Interviewer: The target is a DUF7455 domain-containing protein from Actinomycetes, with this sequence: MTGTLTPTKPLTALDRCDRCGAQAYLRAILPSGGELLFCAHHGRQHAAALRARGAEIRDESARLIESPSVSRGR

The starting binder is this nanobody: QVQLQESGGGLVQAGGSLRLSCAVSGSSISGYFNDWYRQAPGKQRELVASLLIDGITDYADSVKGRFTITRDNAKNTVYLQMNSLKPEDTAVYYCHAERKRGGSRGRRPDYWGQGTQVTVSS

This is the structural model for those sequences.
Amino acid sequence: MTGTLTPTKPLTALDRCDRCGAQAYLRAILPSGGELLFCAHHGRQHAAALRARGAEIRDESARLIESPSVSRGR
Amino acid sequence: QVQLQESGGGLVQAGGSLRLSCAVSGSSISGYFNDWYRQAPGKQRELVASLLIDGITDYADSVKGRFTITRDNAKNTVYLQMNSLKPEDTAVYYCHAERKRGGSRGRRPDYWGQGTQVTVSS
Repeated sequence: MTGTLTPTKPLTALDRCDRCGAQAYLRAILPSGGELLFCAHHGRQHAAALRARGAEIRDESARLIESPSVSRGR
Repeated sequence: QVQLQESGGGLVQAGGSLRLSCAVSGSSISGYFNDWYRQAPGKQRELVASLLIDGITDYADSVKGRFTITRDNAKNTVYLQMNSLKPEDTAVYYCHAERKRGGSRGRRPDYWGQGTQVTVSS
């Protein structure tokens, strides 16, 4: 059995998009060993390009749909 | 202090090509995301091309296959090669650099050039 990638910690509200500063929902682990974090928008924008260069993508943007909080004016 | 200066804009016929240059002074470009934005009259500024860390590039759908962003580290310069230009590409084009910094949550320093006009005649 080949080893599986070690799971990274889930992204939280403390993790911010490297482009815009909004909450991050995508982690890209670069072949160089560095990482980039993106909000759902910038993550969708860049994911294909990142994968094409060999980045490992941990996409948590499904959490936007699963969030129990709704826009309620509070 | 970091400064960005664009050049290479001008008037070109539809179907033609231009190469924009963005010379960066005051810092190495290797620690930055490098982007090109454009703003047409009466429209919002829009992202055209991004050069991410490690040379990864991405493009707006409207310019994919026609525009190419590159970087020359020896000249500390970012380029936008624009081919098969269309009248709708007419805009002021802005070079943008945004420093990637771990640990910073707030607004990161970013820098803008003054812009260069690209006009594509039909």

Designer: Every structure and binding effect here is computed rather than measured.

Interviewer: Numbering sequentially along each chain, what do the binder substitutions Phe33Trp, Ser50Gly, Ile56Leu and Asp58Ser do?

Designer: They are predicted to impair binding. Neither this variant nor the starting nanobody has a reliable placement on the target, so contacts cannot explain why. The start remains the running best.

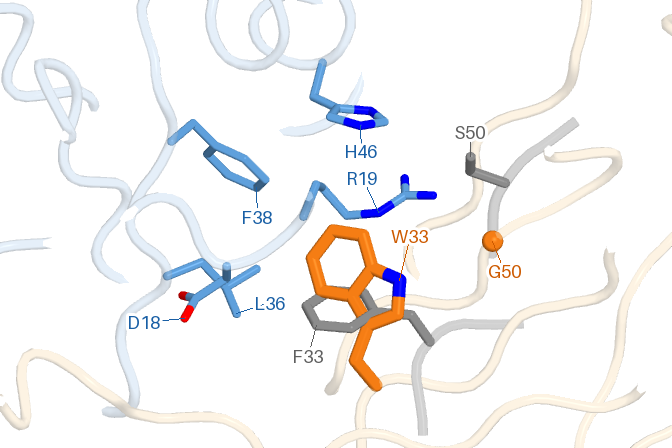
Phe33Trp and Ser50Gly, old side chains gray and new ones orange, with target Asp18, Arg19 and His46 in blue. Here and below, any dashes link polar atoms that lie close in one sampled model; the text follows the consensus of the predictions, so the two can differ.

Interviewer: What about Glu98Asn and Lys100Arg, in CDR3?

Designer: Predicted binding is stronger, and this becomes the running best. The nanobody now has a defined position. Its Asn98 lies against target Arg19, hydrogen-bonding to that residue and to the target backbone at Asp18 and Arg19, while its Arg100 only grazes Asp18. A neutral amide may suit the surroundings of that aspartate better than another negative charge, though neither substitution is tested alone.

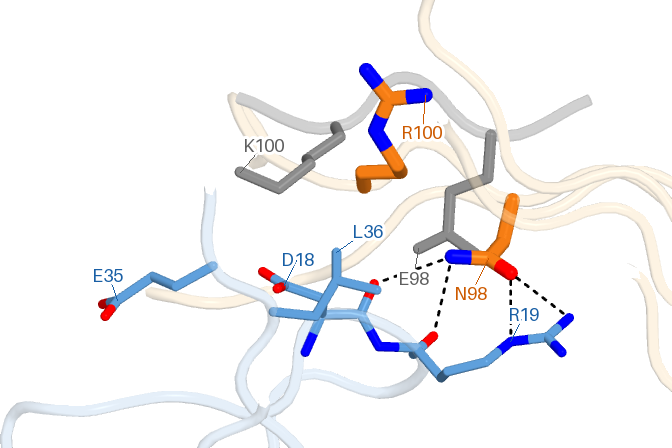
Glu98Asn and Lys100Arg with target Asp18 and Arg19.

Interviewer: And adding Phe33Trp, Leu52Gly, Arg100Lys and Arg101Ser?

Designer: The modelled interaction gets much weaker, with no dependable placement. In the running best, Phe33 rests on target Asp18, Arg19 and Leu36, and Leu52 on target His46 and Leu50. Glycine has no side chain to supply that packing, which may be part of the cost.

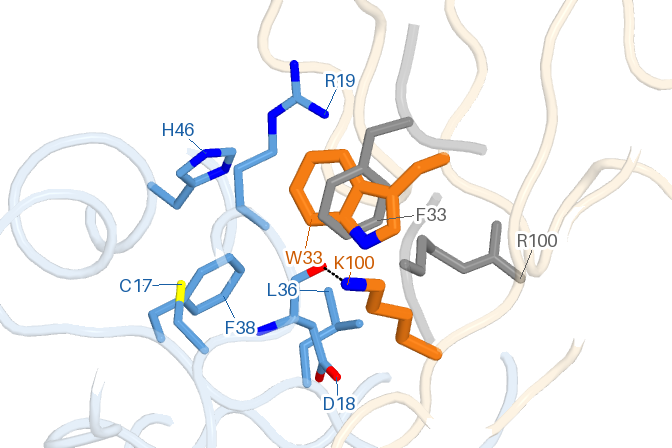
Phe33Trp and Arg100Lys with target Asp18, Arg19 and Leu36.

Interviewer: How do Asn98Gly and Arg100Phe fare?

Designer: The pair is computed to be unfavorable, and the binder's position becomes uncertain. Losing the amide that bonds to target Asp18 and Arg19 is a plausible cause, although the phenylalanine could also contribute.

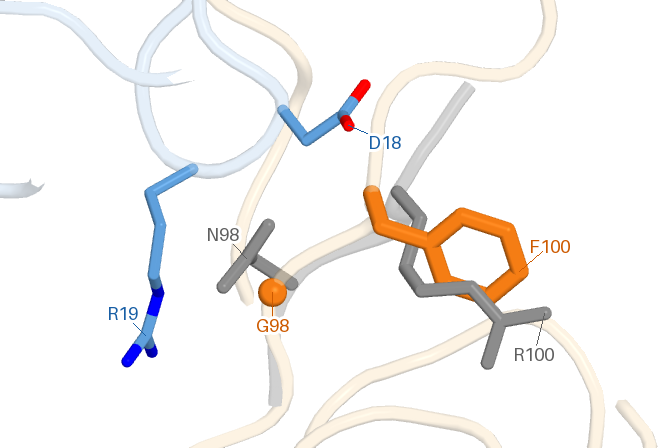
Asn98Gly and Arg100Phe, laid onto the earlier pose, with target Asp18 and Arg19.

Interviewer: Asp58Leu in CDR2, with Arg101Tyr in CDR3?

Designer: Predicted binding is weaker, and no clear arrangement emerges. Binder Asp58 hydrogen-bonds to target His46, which a leucine side chain cannot do. Binder Arg101 only brushes target Asp18 and Glu35, but its replacement may matter too.

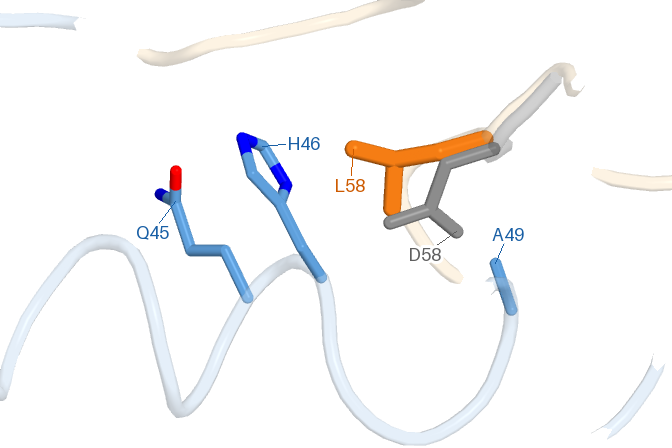
Asp58Leu with target Gln45, His46 and Ala49.

Interviewer: What about Asp58Thr with Gly106Ser?

Designer: This is predicted to impair binding. Threonine keeps the hydrogen bond to target His46 and the contact with Ala49. In CDR3, however, Ser106 lacks glycine's faint contacts with target Arg16, Cys20 and Gly21, and Arg108 loses its bond to the backbone of target Cys17. The loop may be shifting.

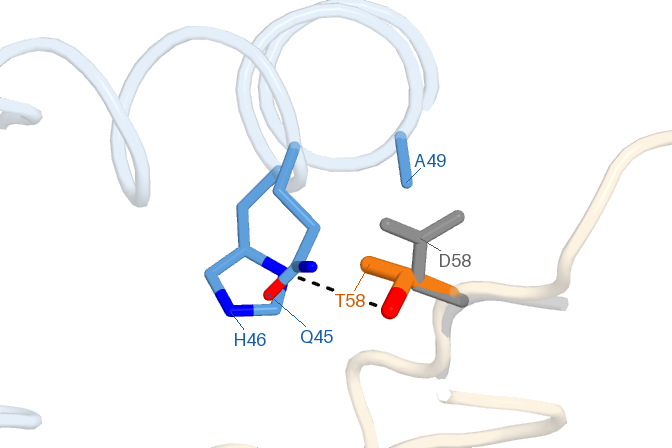
Asp58Thr with target Gln45, His46 and Ala49.

Interviewer: Take Ile53Val, Asn98Glu, Gly106Arg and Arg108Ala together.

Designer: They are computed to be strongly unfavorable, leaving no trustworthy placement. The variant gives up both the Asn98 amide and the Arg108 side chain, which forms a salt bridge with target Asp18. Adding an acid while removing that charge partner could be costly.

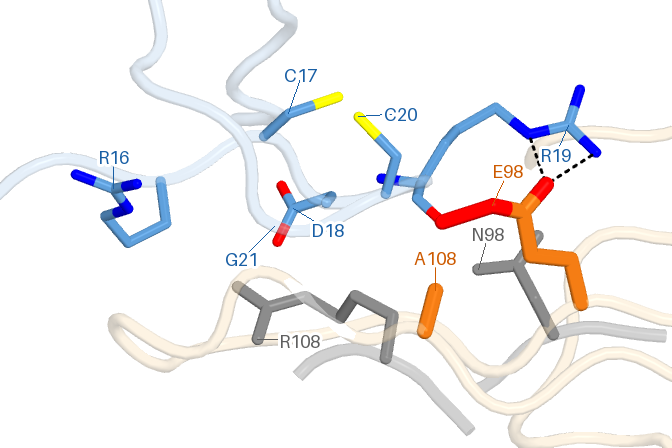
Arg108Ala and Asn98Glu with target Cys17, Asp18 and Arg19.

Interviewer: And Gly31Asp, Phe33Tyr, Ile56Thr and Arg108Pro?

Designer: The modelled interaction gets stronger, and all four join the running best. In CDR1, Asp31 makes no steady contact, while Tyr33, with its added hydroxyl, hydrogen-bonds to target Asp18 and trades target Leu36 for Phe38. Thr56 keeps target Leu50 and Arg53, exchanging Leu30 for Ala49.

Pro108 still rests on target Arg19 and Cys20 but gives up arginine's bonds to Cys17 and Asp18. Salt bridges appear from binder Arg100 to target Asp18 and from binder Asp54 to target Arg53. Meanwhile, Ile53 leaves target Leu30 and Leu36, and Asp54 loses a hydrogen bond to target Ser32. The new polar contacts may outweigh those losses, but no single substitution can take the credit.

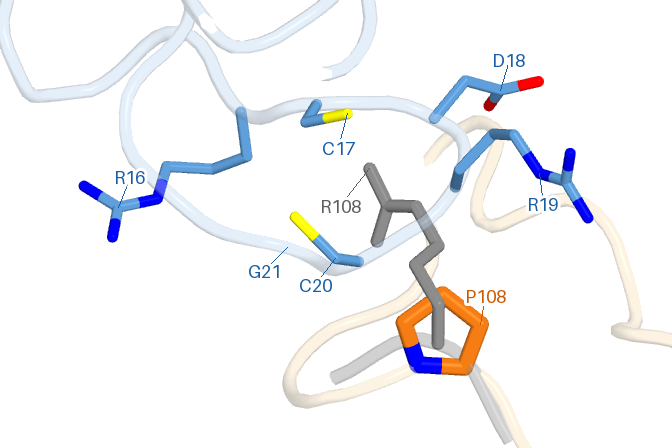
Arg108Pro with target Asp18, Arg19 and Cys20.

Interviewer: From there, what do Asp54Ile and Asp58Ser do?

Designer: Predicted binding is far weaker, and the complex is poorly defined. Isoleucine cannot replace the salt bridge to target Arg53, and serine may not reproduce aspartate's fit against target His46 and Ala49.

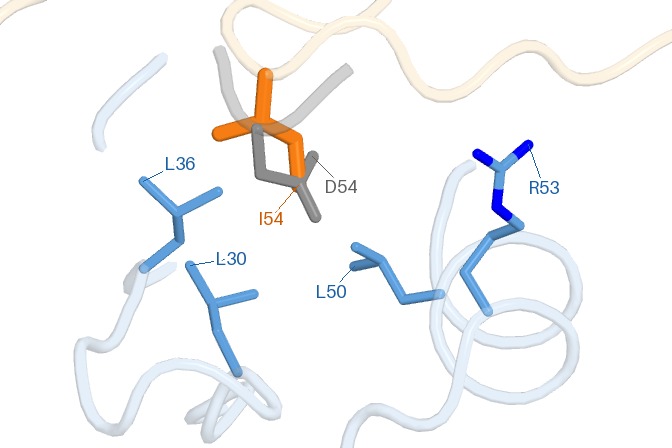
Asp54Ile with target Leu30 and Arg53.

Interviewer: Arg100Phe with Pro108Ala?

Designer: That is predicted to impair binding severely, with no reliable placement. Phenylalanine removes the charge that pairs with target Asp18. Alanine removes the ring that sits on target Arg19 and Cys20 and perhaps stiffens CDR3.

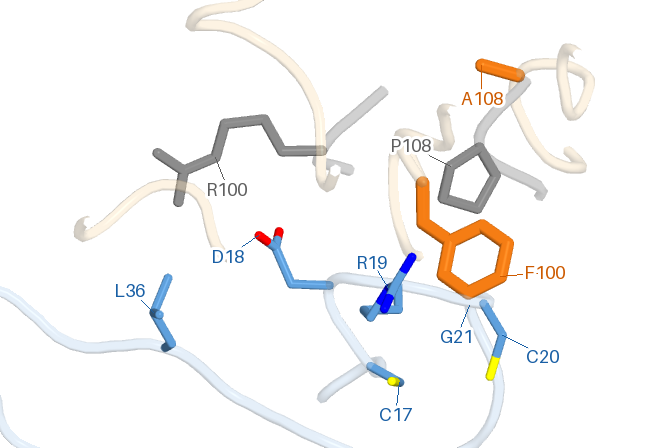
Arg100Phe and Pro108Ala, laid onto the earlier pose, with target Asp18, Arg19 and Cys20.

Interviewer: How about Thr56Ser and Gly102Thr?

Designer: They are computed to be unfavorable. Ser56 gains a hydrogen bond to the backbone of target Ala49 but no longer touches target Arg53, whose salt bridge with binder Asp54 also disappears. Thr102 loses the backbone hydrogen bond that glycine makes to target Asp18, possibly because the loop needs glycine's flexibility there.

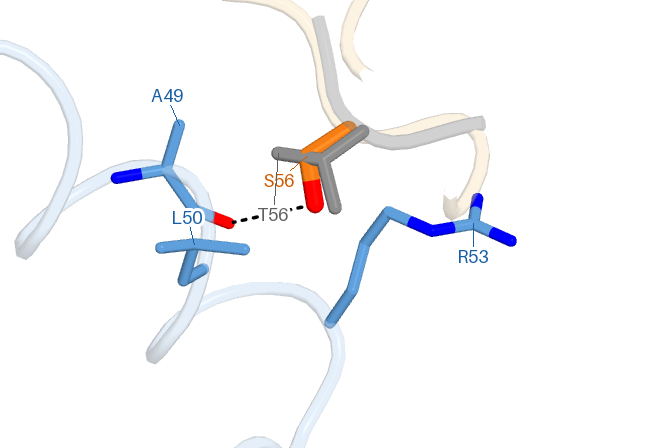
Thr56Ser with target Ala49, Leu50 and Arg53.

Interviewer: And Leu52Val with Pro108Leu?

Designer: The modelled interaction gets much weaker. The shorter Val52 reaches target His46 but not Leu50, and Leu108 loses proline's hold on target Arg19 and Cys20. The Asp54 salt bridge and Asp58 hydrogen bond go too. New contacts, from Gly55 to target Arg53 and from Arg101 to target Gly21, apparently do not compensate.

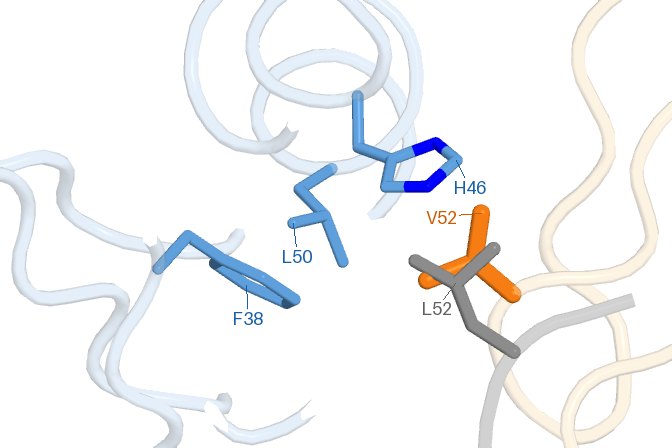
Leu52Val with target Phe38, His46 and Leu50.

Interviewer: What happens with Asn34Leu and Ile53Val?

Designer: They are predicted to improve binding, and both enter the running best. Where Ile53 only skims target Asp18, Val53 settles against target Leu36, as does binder Asp54. Better nonpolar packing may explain the gain. Binder position 34 has no steady contact before or after, but an indirect effect is possible.

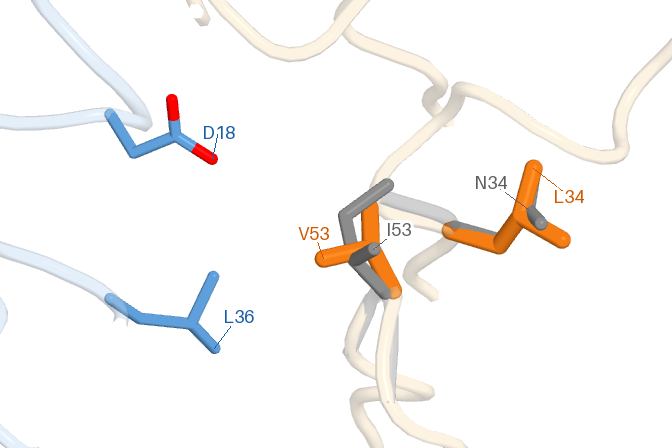
Ile53Val and Asn34Leu with target Asp18 and Leu36.

Interviewer: Gly55Arg, Thr56Glu, Arg101Asp and Arg107Val?

Designer: Predicted binding is much weaker, with the placement unresolved. In the running best, Arg101 lies against target Arg16 and Asp18 and makes backbone hydrogen bonds with the latter, so an aspartate there may be repelled. Binder Arg55 could likewise bring a like charge near target Arg53.

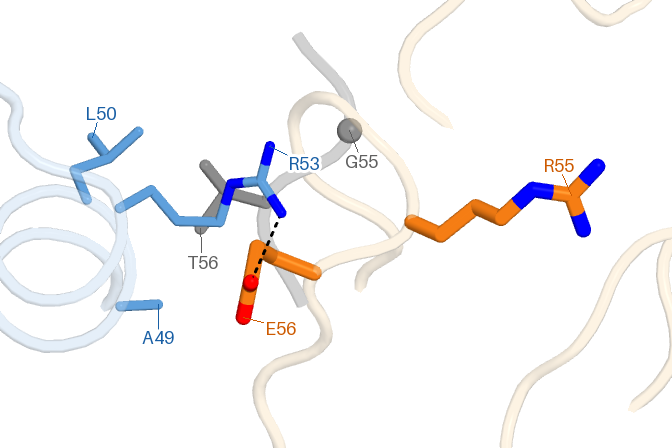
Thr56Glu and Gly55Arg with target Ala49, Leu50 and Arg53.

Interviewer: What of Gly55Leu, Thr56Phe, Asp58Asn and Arg107Leu?

Designer: The set is computed to be highly unfavorable, and no convincing complex forms. Phenylalanine may crowd threonine's place against target Ala49, Leu50 and Arg53, while Asn58 removes the charge beside target His46. The individual effects cannot be separated.

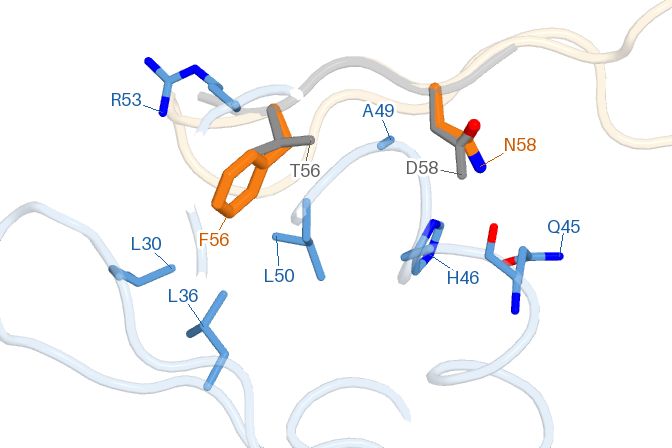
Thr56Phe and Asp58Asn, laid onto the earlier pose, with target His46, Ala49, Leu50 and Arg53.

Interviewer: Leu52Phe with Asp54Asn?

Designer: The modelled interaction gets far weaker. Phe52 adds contact with target Phe38, but Asn54 keeps only target Leu30, losing Leu36 and its bonds to Arg53. Binder Thr56 also leaves target Arg53, and Leu47 leaves target Gln45. Asn98 shifts its backbone partner from target Arg19 to Asp18, and Arg100 bonds to the backbone of target Glu35. The lost charge, the larger ring or both seem to displace the interface.

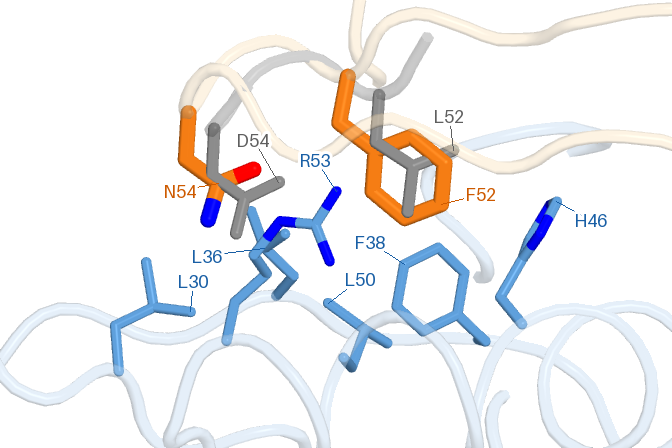
Asp54Asn and Leu52Phe with target Leu30, Phe38 and Arg53.

Interviewer: And Thr56Leu with Arg100Val?

Designer: They are predicted to impair binding greatly, leaving the binder's position in doubt. Valine cannot form the salt bridge to target Asp18, and leucine may fit less well than threonine against target Ala49, Leu50 and Arg53.

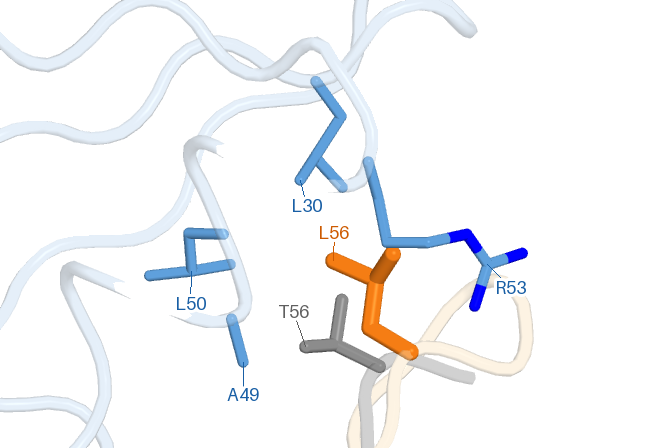
Thr56Leu with target Ala49, Leu50 and Arg53.

Interviewer: Which design is best overall?

Designer: The one carrying Gly31Asp, Phe33Tyr, Asn34Leu, Ile53Val, Ile56Thr, Glu98Asn, Lys100Arg and Arg108Pro. Its predicted binding is far stronger than the start's, and its interface is modelled with confidence. Its sequence is: QVQLQESGGGLVQAGGSLRLSCAVSGSSISDYYLDWYRQAPGKQRELVASLLVDGTTDYADSVKGRFTITRDNAKNTVYLQMNSLKPEDTAVYYCHANRRRGGSRGRPPDYWGQGTQVTVSS

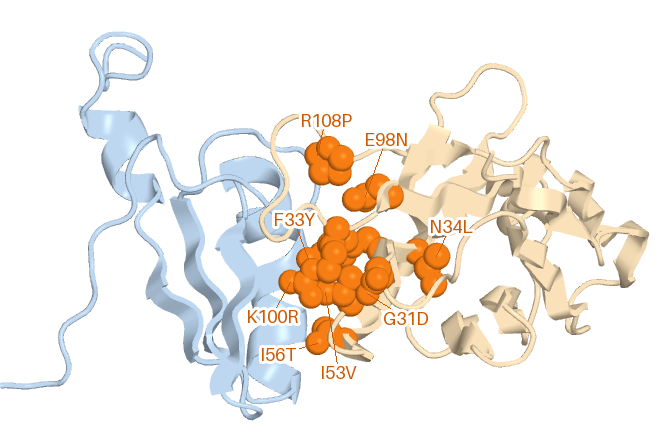
The whole final complex, target pale blue and binder pale orange, with side chains that differ from the start as orange spheres.

Interviewer: What does this target want from a binder?

Designer: The predictions favor polar partners for the target loop around Asp18 and Arg19. Target Asp18 takes a salt bridge from Arg100 and hydrogen bonds from Tyr33 and the backbone of Arg101 and Gly102. Target Arg19 pairs with binder Asp35, bonds to the neutral Asn98 and lies against Pro108.

On the target's helix and strands, they favor moderately sized side chains alongside acids. Leu52 covers target His46 and Leu50, Val53 meets target Leu36, Thr56 spans target Ala49, Leu50 and Arg53, and framework Leu47 touches target Gln45. Asp54 pairs with target Arg53, and Asp58 hydrogen-bonds to target His46.

They disfavor variants that remove the binder's charges at 54, 58, 100 or 101, resize Leu52 or Thr56, or replace Asn98, Gly102 or Pro108. Because substitutions always come in groups, these preferences are inferences about each position.